Scientist: The target is transcription elongation factor GreAB from Bacteroidota, possibly just one domain of it.

Target sequence: MVRQGKDKRPVCSFYSGSGQDQLIVLGALRIYSTIQSIFLTLIALEMKDNIQITELDYVRLCGLVNSVKNLKTVELKNLSFLGEEIKRAERVSSEQIAPDFVTMNSQVEVIDLDTGRPMVVKLVYPKNADFKVGNISVLSPLGAALLGYRTGSIISFEVPKGIKRMEIKRILYQPEANGEYLV

Starting nanobody, numbered sequentially: QVQLQESGGGLVQAGGSLRLSCAKSGRTYDIFYVGWFRQAPGKEREFVAAINESNGKTNYADSVKGRFTILRDKGMNTAYLQMNSLEPEDTAVYYCAADTLGSMFLIDDLFWGQGTQVTVSS

Co-folded model of the target and the binder:
């Protein structure tokens, strides 16, 4: 996907498992149903939290797409989800991102809304995942749900029992807030 | 859904060895980690060992490092716990666990087997 002359920031293609096949099934008699679906989708998009991602994290995540092989089905789903979130995200410089947004390598306290139990996790690239110290991959369900969201956001992800909801209570460490713009 | 079945428990003298097996079935392609926990009478279930299904990296509780080894056979959908130099303190019910969230510490959201008893006599 190439844009001429207007946007000099890198553009990456994420793998997407969601097709636009629904338009193929629609005939003229289904235009009414399609318009309602589009309208509900637009309302849902307007109700989503604004998310921010640094230009550096954007570029590195694009590189991740090209470097990962043999992903699990859930990892492919989460990569597709990340691609959609990153497309809607406001891209900002590392020096300008607000300190209350989750960036790559941020350490975050979350609250499990089902149990009330707090936990501390660090959002990392897959090669650095280590559950023993709380390092979670950005391709995991929780990791993919965290990136770009701010303190106070309620995030959701699939678990075996359904949908788990967690609140981002606070960011304990954000590299950018500590002047670490290249980590 | 993921189903787990442990086997290989039993009675062994101190200093001995056992190998536990965990057969996995169902949607096993989505598993991030397979691991073992144990629960002694009157105690809470504690982490023993885990293996990352994608890259094969392992993690162990400090109490079992150097004595226990987690292994896998991806072709057979089976994980193993090789337990050497067993001590009476290793006596417990051992549970296989599977994690589909990449967050092995979310214990309430793991898939669990029924457990297998290991008894180490002195």
């Amino acid at each position: 996907m190439v844009r001429q002359g207007k946007d000099k920031r890198p553009v990456c293609s994420f793998y997407s498992g969601s097709g636009q096949d629904q338009l193929i099934v629609l005939g003229a008699l289904r235009i009414y149903s399609t318009i309602q679906s589009i309208f509900l989708t637009l309302i849902a998009l307007e109700m989503k939290d604004n998310i921010q991602i640094t230009e550096l994290d954007y570029v590195r995540l694009c590189g991740l797409v090209n470097s990962v092989k043999n992903l699990k089905t859930v990892e492919l789903k989460n990569l597709s989800f990340l691609g959609e979130e990153i497309k809607r995200a406001e891209r900002v410089s590392s020096e300008q991102i607000a300190p209350d947004f989750v960036t790559m390598n941020s350490q975050v306290e979350v609250i499990d809304l089902d149990t009330g139990r707090p936990m501390v996790v660090k959002l990392v690239y897959p090669k650095n995942a280590d559950f023993k110290v709380g390092n979670i991959s950005v391709l995991s369900p929780l990791g993919a749900a965290l990136l770009g969201y701010r303190t106070g956001s309620i995030i959701s992800f699939e678990v075996p029992k359904g949908i788990k909801r967690m609140e981002i209570k606070r960011i304990l460490y954000q590299p950018e807030a500590n002047g670490e713009y290249l980590v | 859904q993921v189903q787990l079945q442990e086997s290989g428990g039993g009675l062994v003298q101190a200093g001995g060895s056992l190998r536990l097996s965990c057969a996995k079935s169902g949607r096993t392609y989505d598993i991030f980690y397979v691991g073992w926990f144990r629960q002694a009478p009157g105690k809470e279930r504690e982490f023993v060992a885990a293996i990352n299904e994608s890259n094969g990296k392992t993690n162990y509780a400090d109490s079992v490092k150097g004595r226990f080894t987690i292994l896998r056979d991806k072709g057979m959908n089976t994980a193993y716990l090789q337990m050497n130099s067993l001590e009476p303190e290793d006596t417990a019910v051992y549970y296989c666990a599977a994690d589909t969230l990449g967050s092995m510490f979310l214990i309430d959201d793991l898939f669990w087997g029924q457990g297998t008893q290991v008894t180490v006599s002195s």

Colleague: All structures and binding changes here are computed, with none measured in the lab.

Scientist: What does Phe105→Leu do in the binder's CDR3, where the ring rests on the target's Met119, Val121 and Ile136?

Colleague: Predicted affinity is about the same. Leucine keeps only Met119, suggesting the other contacts add little. The starting design remains the running best.

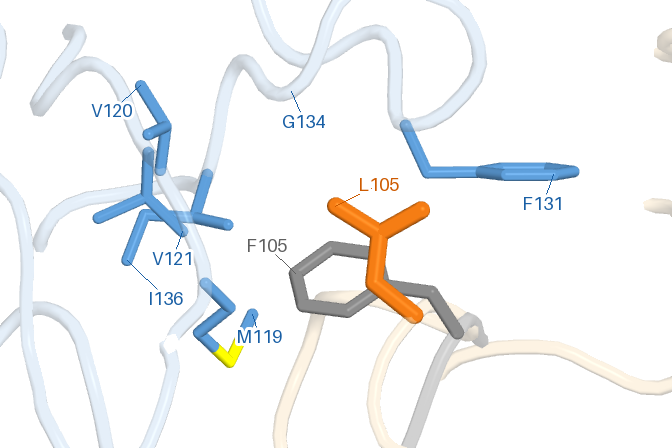
Phe105→Leu near target Met119, Val121 and Ile136, with the old side chain gray, the new orange and target residues blue. Each close-up shows one of several predicted models, with close polar atoms joined by dashes; the text goes by what most predictions agree on, which may be fewer bonds.

Scientist: What about Phe32→Ser in CDR1 with Leu106→Arg in CDR3? Phe32 touches target Val74, Glu75, Ser140 and Pro141; Leu106 touches Met119 and Met166.

Colleague: Predicted affinity is lower, so neither stays. The binder shifts, serine finds no stable partner, and arginine keeps Met119 but approaches the target's positive Arg117. Lost packing, repulsion or both could be responsible.

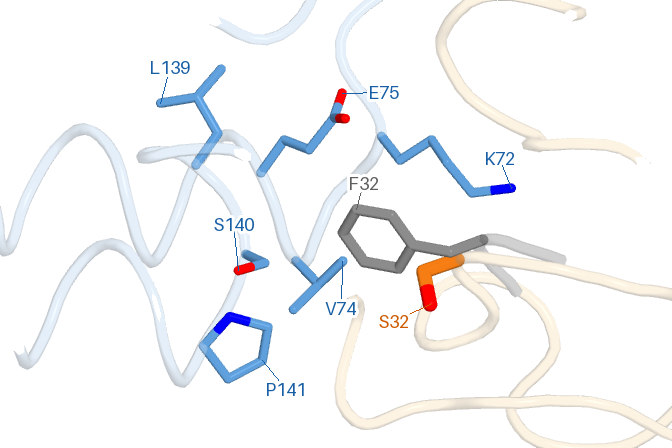
Phe32→Ser near target Val74, Glu75, Ser140 and Pro141.

Scientist: And Leu101→Phe? That CDR3 leucine lies against target Pro141 and Val159.

Colleague: It is predicted to bind more tightly and becomes the running best. The ring keeps both contacts and adds Phe157, while its backbone hydrogen-bonds to that of target Leu142. Phenylalanine probably fills this hydrophobic site better.

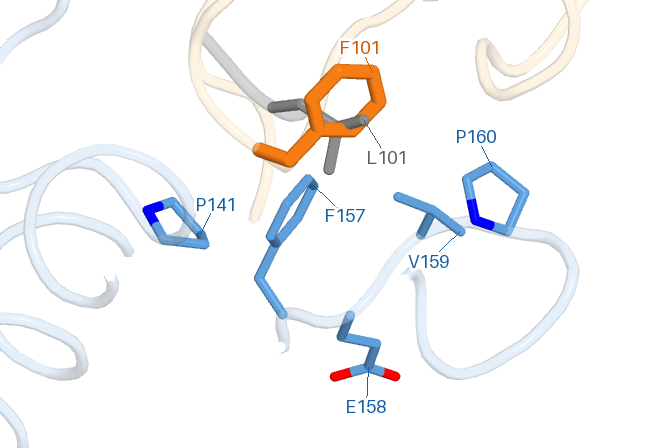
Leu101→Phe near target Pro141, Phe157 and Val159.

Scientist: From those contacts, what happens with Phe101→Trp?

Colleague: Predicted affinity decreases, so Phe101 stays. Tryptophan reaches target Lys164 and Met166 but loses Pro141 and the Leu142 hydrogen bond. The larger ring seems too bulky to sit the same way.

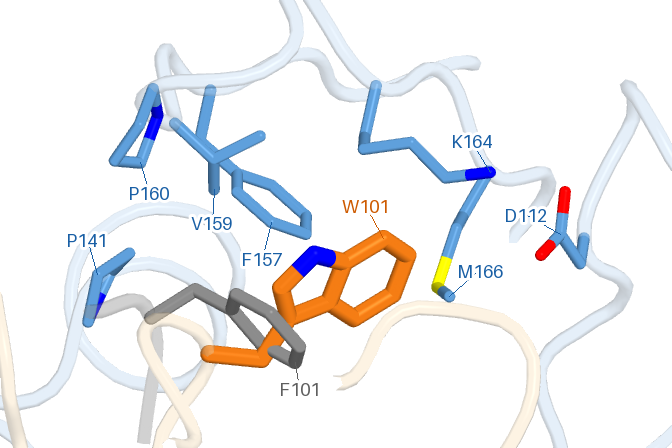
Phe101→Trp near target Pro141, Phe157, Lys164 and Met166.

Scientist: In CDR2, Asn59 hydrogen-bonds to target Asp130 and touches Phe131 and Lys132. How does Asn59→Phe fare?

Colleague: It is expected to hurt, and is dropped. The ring touches all three but cannot make the hydrogen bond, and binder Lys57 stops packing against Asp130. That carboxylate likely prefers a polar neighbor.

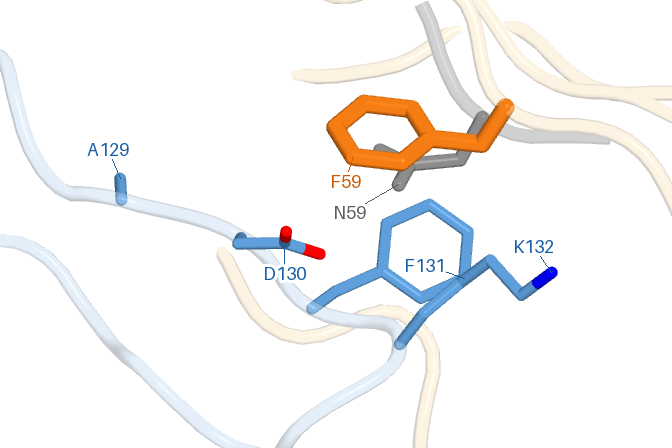
Asn59→Phe near target Asp130, Phe131 and Lys132.

Scientist: Nearby, Lys57 lies against target Asp130 and forms a salt bridge with it. What about Lys57→Phe?

Colleague: Predicted affinity is much lower, so lysine stays. Phenylalanine makes no lasting contact, and losing the charge pair plausibly contributes.

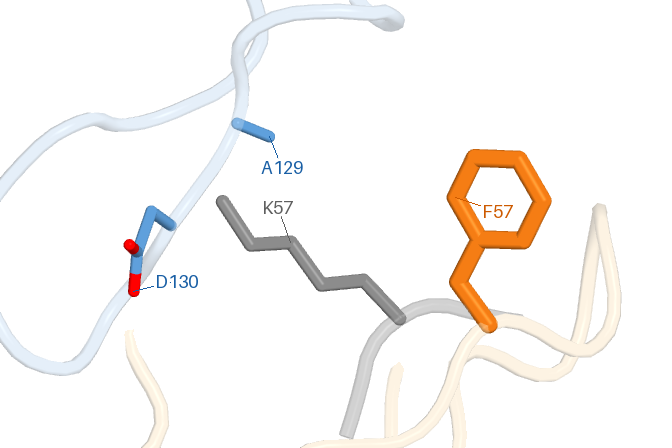
Lys57→Phe near target Ala129 and Asp130.

Scientist: Binder Leu106 now sits among target Met119, Phe157, Lys164 and Met166. What does Leu106→Glu do?

Colleague: It is predicted to weaken binding greatly, and is set aside. Glutamate forms a salt bridge with target Arg117, but the packing disappears and the binder shifts. A charge pair apparently cannot replace that hydrophobic contact.

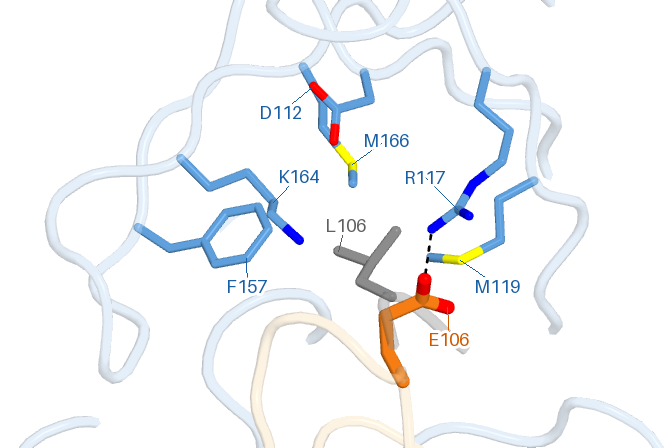
Leu106→Glu near target Arg117, Met119, Phe157 and Met166.

Scientist: And Phe111→Tyr, where the CDR3 ring leans on target Pro160?

Colleague: Predicted affinity increases, making this the running best. Tyrosine still leans on Pro160. Elsewhere, binder Tyr33 gains a hydrogen bond to the target's Phe131 backbone, and the Phe101 backbone gains one to target Ser140. Lys57 loses its salt bridge, so that pair is evidently not indispensable. The hydroxyl has no clear partner, so the benefit may be indirect.

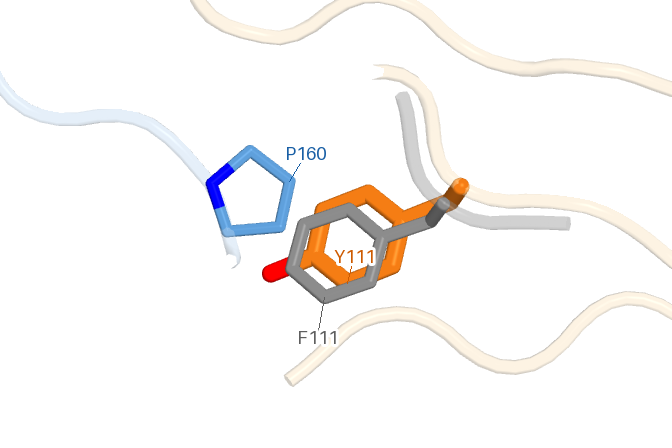
Phe111→Tyr beside target Pro160.

Scientist: How about Ser54→Val in CDR2 with Phe105→Gly? Ser54 has no consistent contact, while Phe105 now touches target Phe131 and Lys132.

Colleague: The pair is predicted to strengthen binding, and both join the running best. Valine settles against target Lys72 and Glu75, glycine only grazes Phe131, and binder Leu106 gains contact with Phe157. New packing or a freer loop could explain it, but this round cannot separate them.

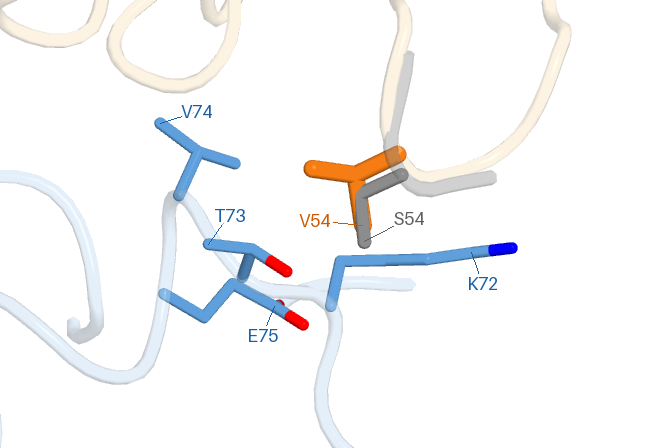
Ser54→Val near target Lys72 and Glu75.

Scientist: Take Phe32→Leu with Asp109→Arg. Phe32 now covers target Val74, Leu139, Ser140 and Pro141. CDR3's Asp109 touches Val159 and forms a salt bridge with Lys164, though it is near the negative Asp112.

Colleague: That variant is predicted to bind far more weakly, and is discarded. The binder docks differently, with leucine on target Ile154 and arginine unpartnered. The smaller side chain, the reversed charge or both may unseat it.

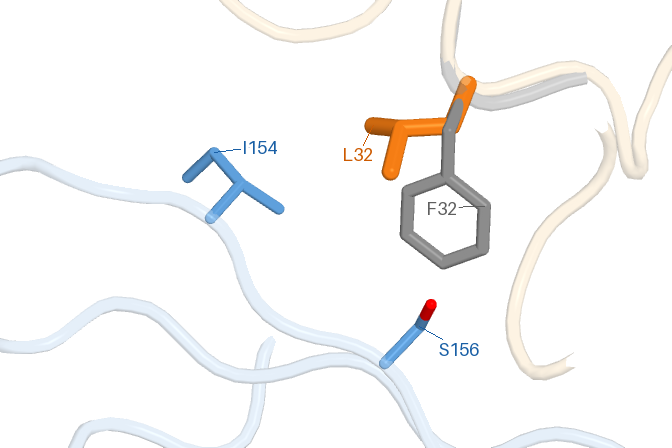
Phe32→Leu with target Ile154 and Ser156, the old binder superimposed on the new pose.

Scientist: What of Gly102→Pro? This CDR3 glycine just brushes target Ile136 and Ser140.

Colleague: Predicted affinity decreases sharply, so glycine stays. No reliable binding arrangement emerges, leaving no contacts to interpret. Proline restricts the backbone and removes its amide hydrogen, which might distort the loop beside Phe101.

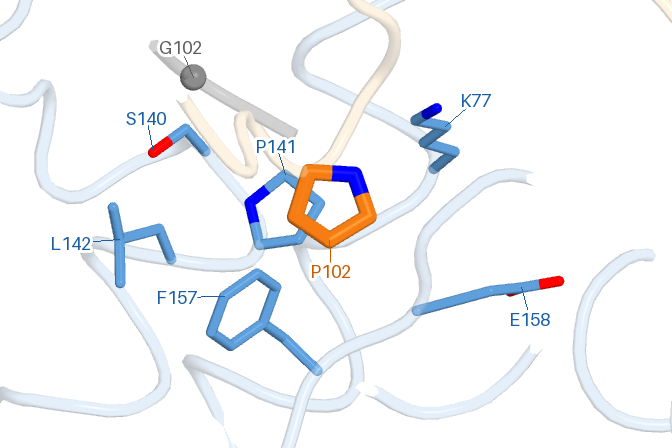
Gly102→Pro near target Ser140, Pro141 and Leu142, the variant superimposed on the earlier pose.

Scientist: And Val54→Leu, with the valine resting on target Lys72 and Glu75?

Colleague: This is expected to hurt, so Val54 remains. Leucine only skims several target residues, including Val74 and Pro126. Binder Asp30 loses its salt bridge with Lys77, and binder Asn55 its hydrogen bond to the Ala129 backbone. The longer side chain may nudge both loops out of place.

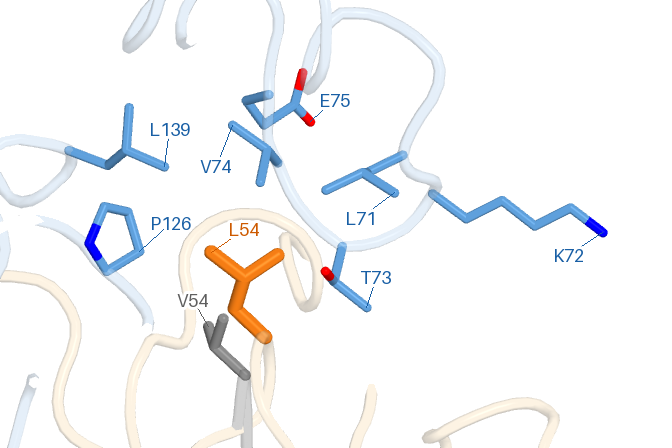
Val54→Leu near target Lys72, Val74, Glu75 and Pro126.

Scientist: What does Leu106→Gly do to a side chain touching target Met119, Phe157 and Met166?

Colleague: Predicted affinity is far lower, so leucine is kept. Glycine holds no contact, the binder shifts, and several CDR1 contacts break. Together with the glutamate result, this suggests Leu106 is a hydrophobic anchor.

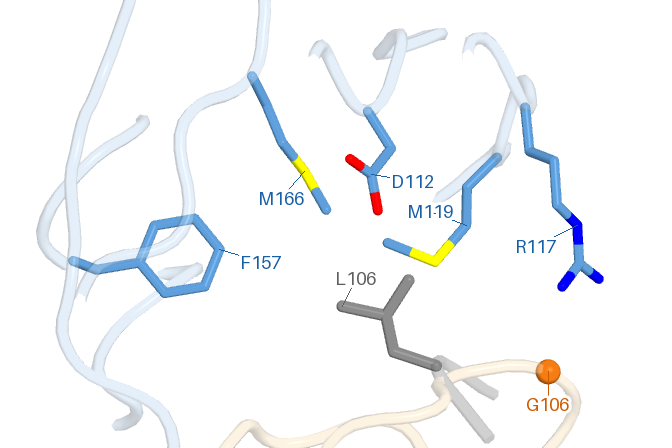
Leu106→Gly near target Met119, Phe157 and Met166.

Scientist: How about Phe32→Asn with Tyr111→Phe? Phe32 sits on the target patch around Val74 and Pro141, and Tyr111 on Pro160.

Colleague: They are predicted to weaken binding severely, and neither is kept. There is no trustworthy docked structure. Earlier designs dock with Phe111, so polar asparagine on a largely hydrophobic patch is the likelier cause, though it isn't tested alone.

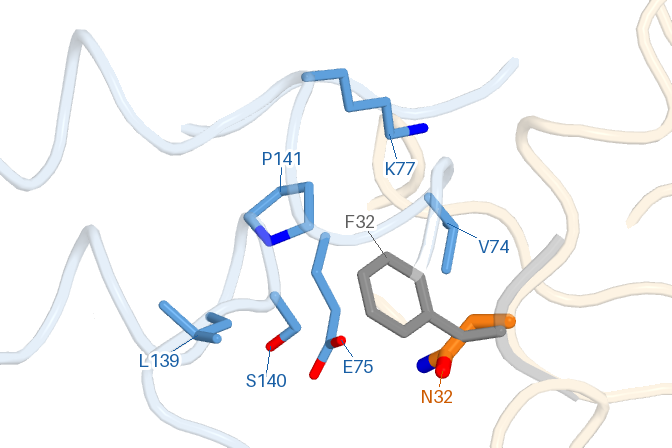
Phe32→Asn near target Val74, Leu139 and Pro141, the variant superimposed on the earlier pose.

Scientist: And Phe32→Trp, on that same patch, with Ser103→Arg? The CDR3 serine lightly touches target Met119, Phe131, Ile136 and Leu142.

Colleague: Predicted affinity is much lower, and the running best stands. Tryptophan keeps the patch and adds target Glu75 and Ser137, while arginine presses against Met119, Ile136 and Leu142. Binder Tyr33 loses its hydrogen bonds to the Asp130 and Phe131 backbone, and binder Ala50 leaves Phe131. Extra bulk or a charge among hydrophobic residues may outweigh the added contacts.

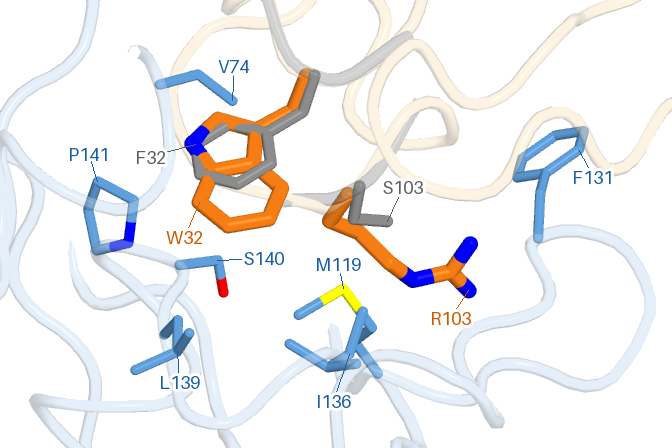
Phe32→Trp and Ser103→Arg near target Val74, Met119, Ile136, Pro141 and Leu142.

Scientist: Which design is best overall?

Colleague: The one carrying Ser54→Val, Leu101→Phe, Phe105→Gly and Phe111→Tyr. Its modelled interface is confident, and its predicted affinity is far higher than the starting design's.

Final sequence: QVQLQESGGGLVQAGGSLRLSCAKSGRTYDIFYVGWFRQAPGKEREFVAAINEVNGKTNYADSVKGRFTILRDKGMNTAYLQMNSLEPEDTAVYYCAADTFGSMGLIDDLYWGQGTQVTVSS

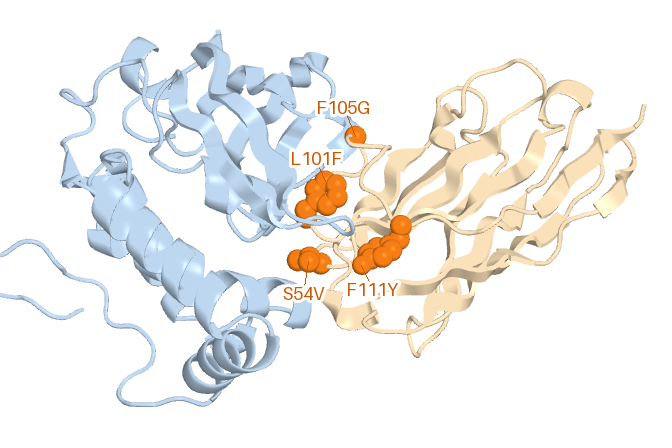
The final complex, with the target pale blue, the binder pale orange and side chains that differ from the start as orange spheres.

Scientist: So what does this target want from a binder?

Colleague: The predictions favor well-fitted hydrophobic side chains: phenylalanine at binder position 101 against target Pro141, Phe157 and Val159, and leucine at 106 against Met119, Phe157 and Met166. Phe32 on Val74 and Pro141 also looks important, though it only ever changes alongside another substitution. Tyrosine is preferred to phenylalanine at 111, valine to leucine at 54, and glycine to proline at 102, while 105 needs no ring.

Around the target's Asp130 and Phe131, they favor polar partners such as binder Tyr33, Asn59 and Lys57. Binder Asp30 and Asp109 pair with target Lys77 and Lys164. The predictions argue against oversizing 54 or 101, putting phenylalanine at 57 or 59, and charging or removing the side chain at 106.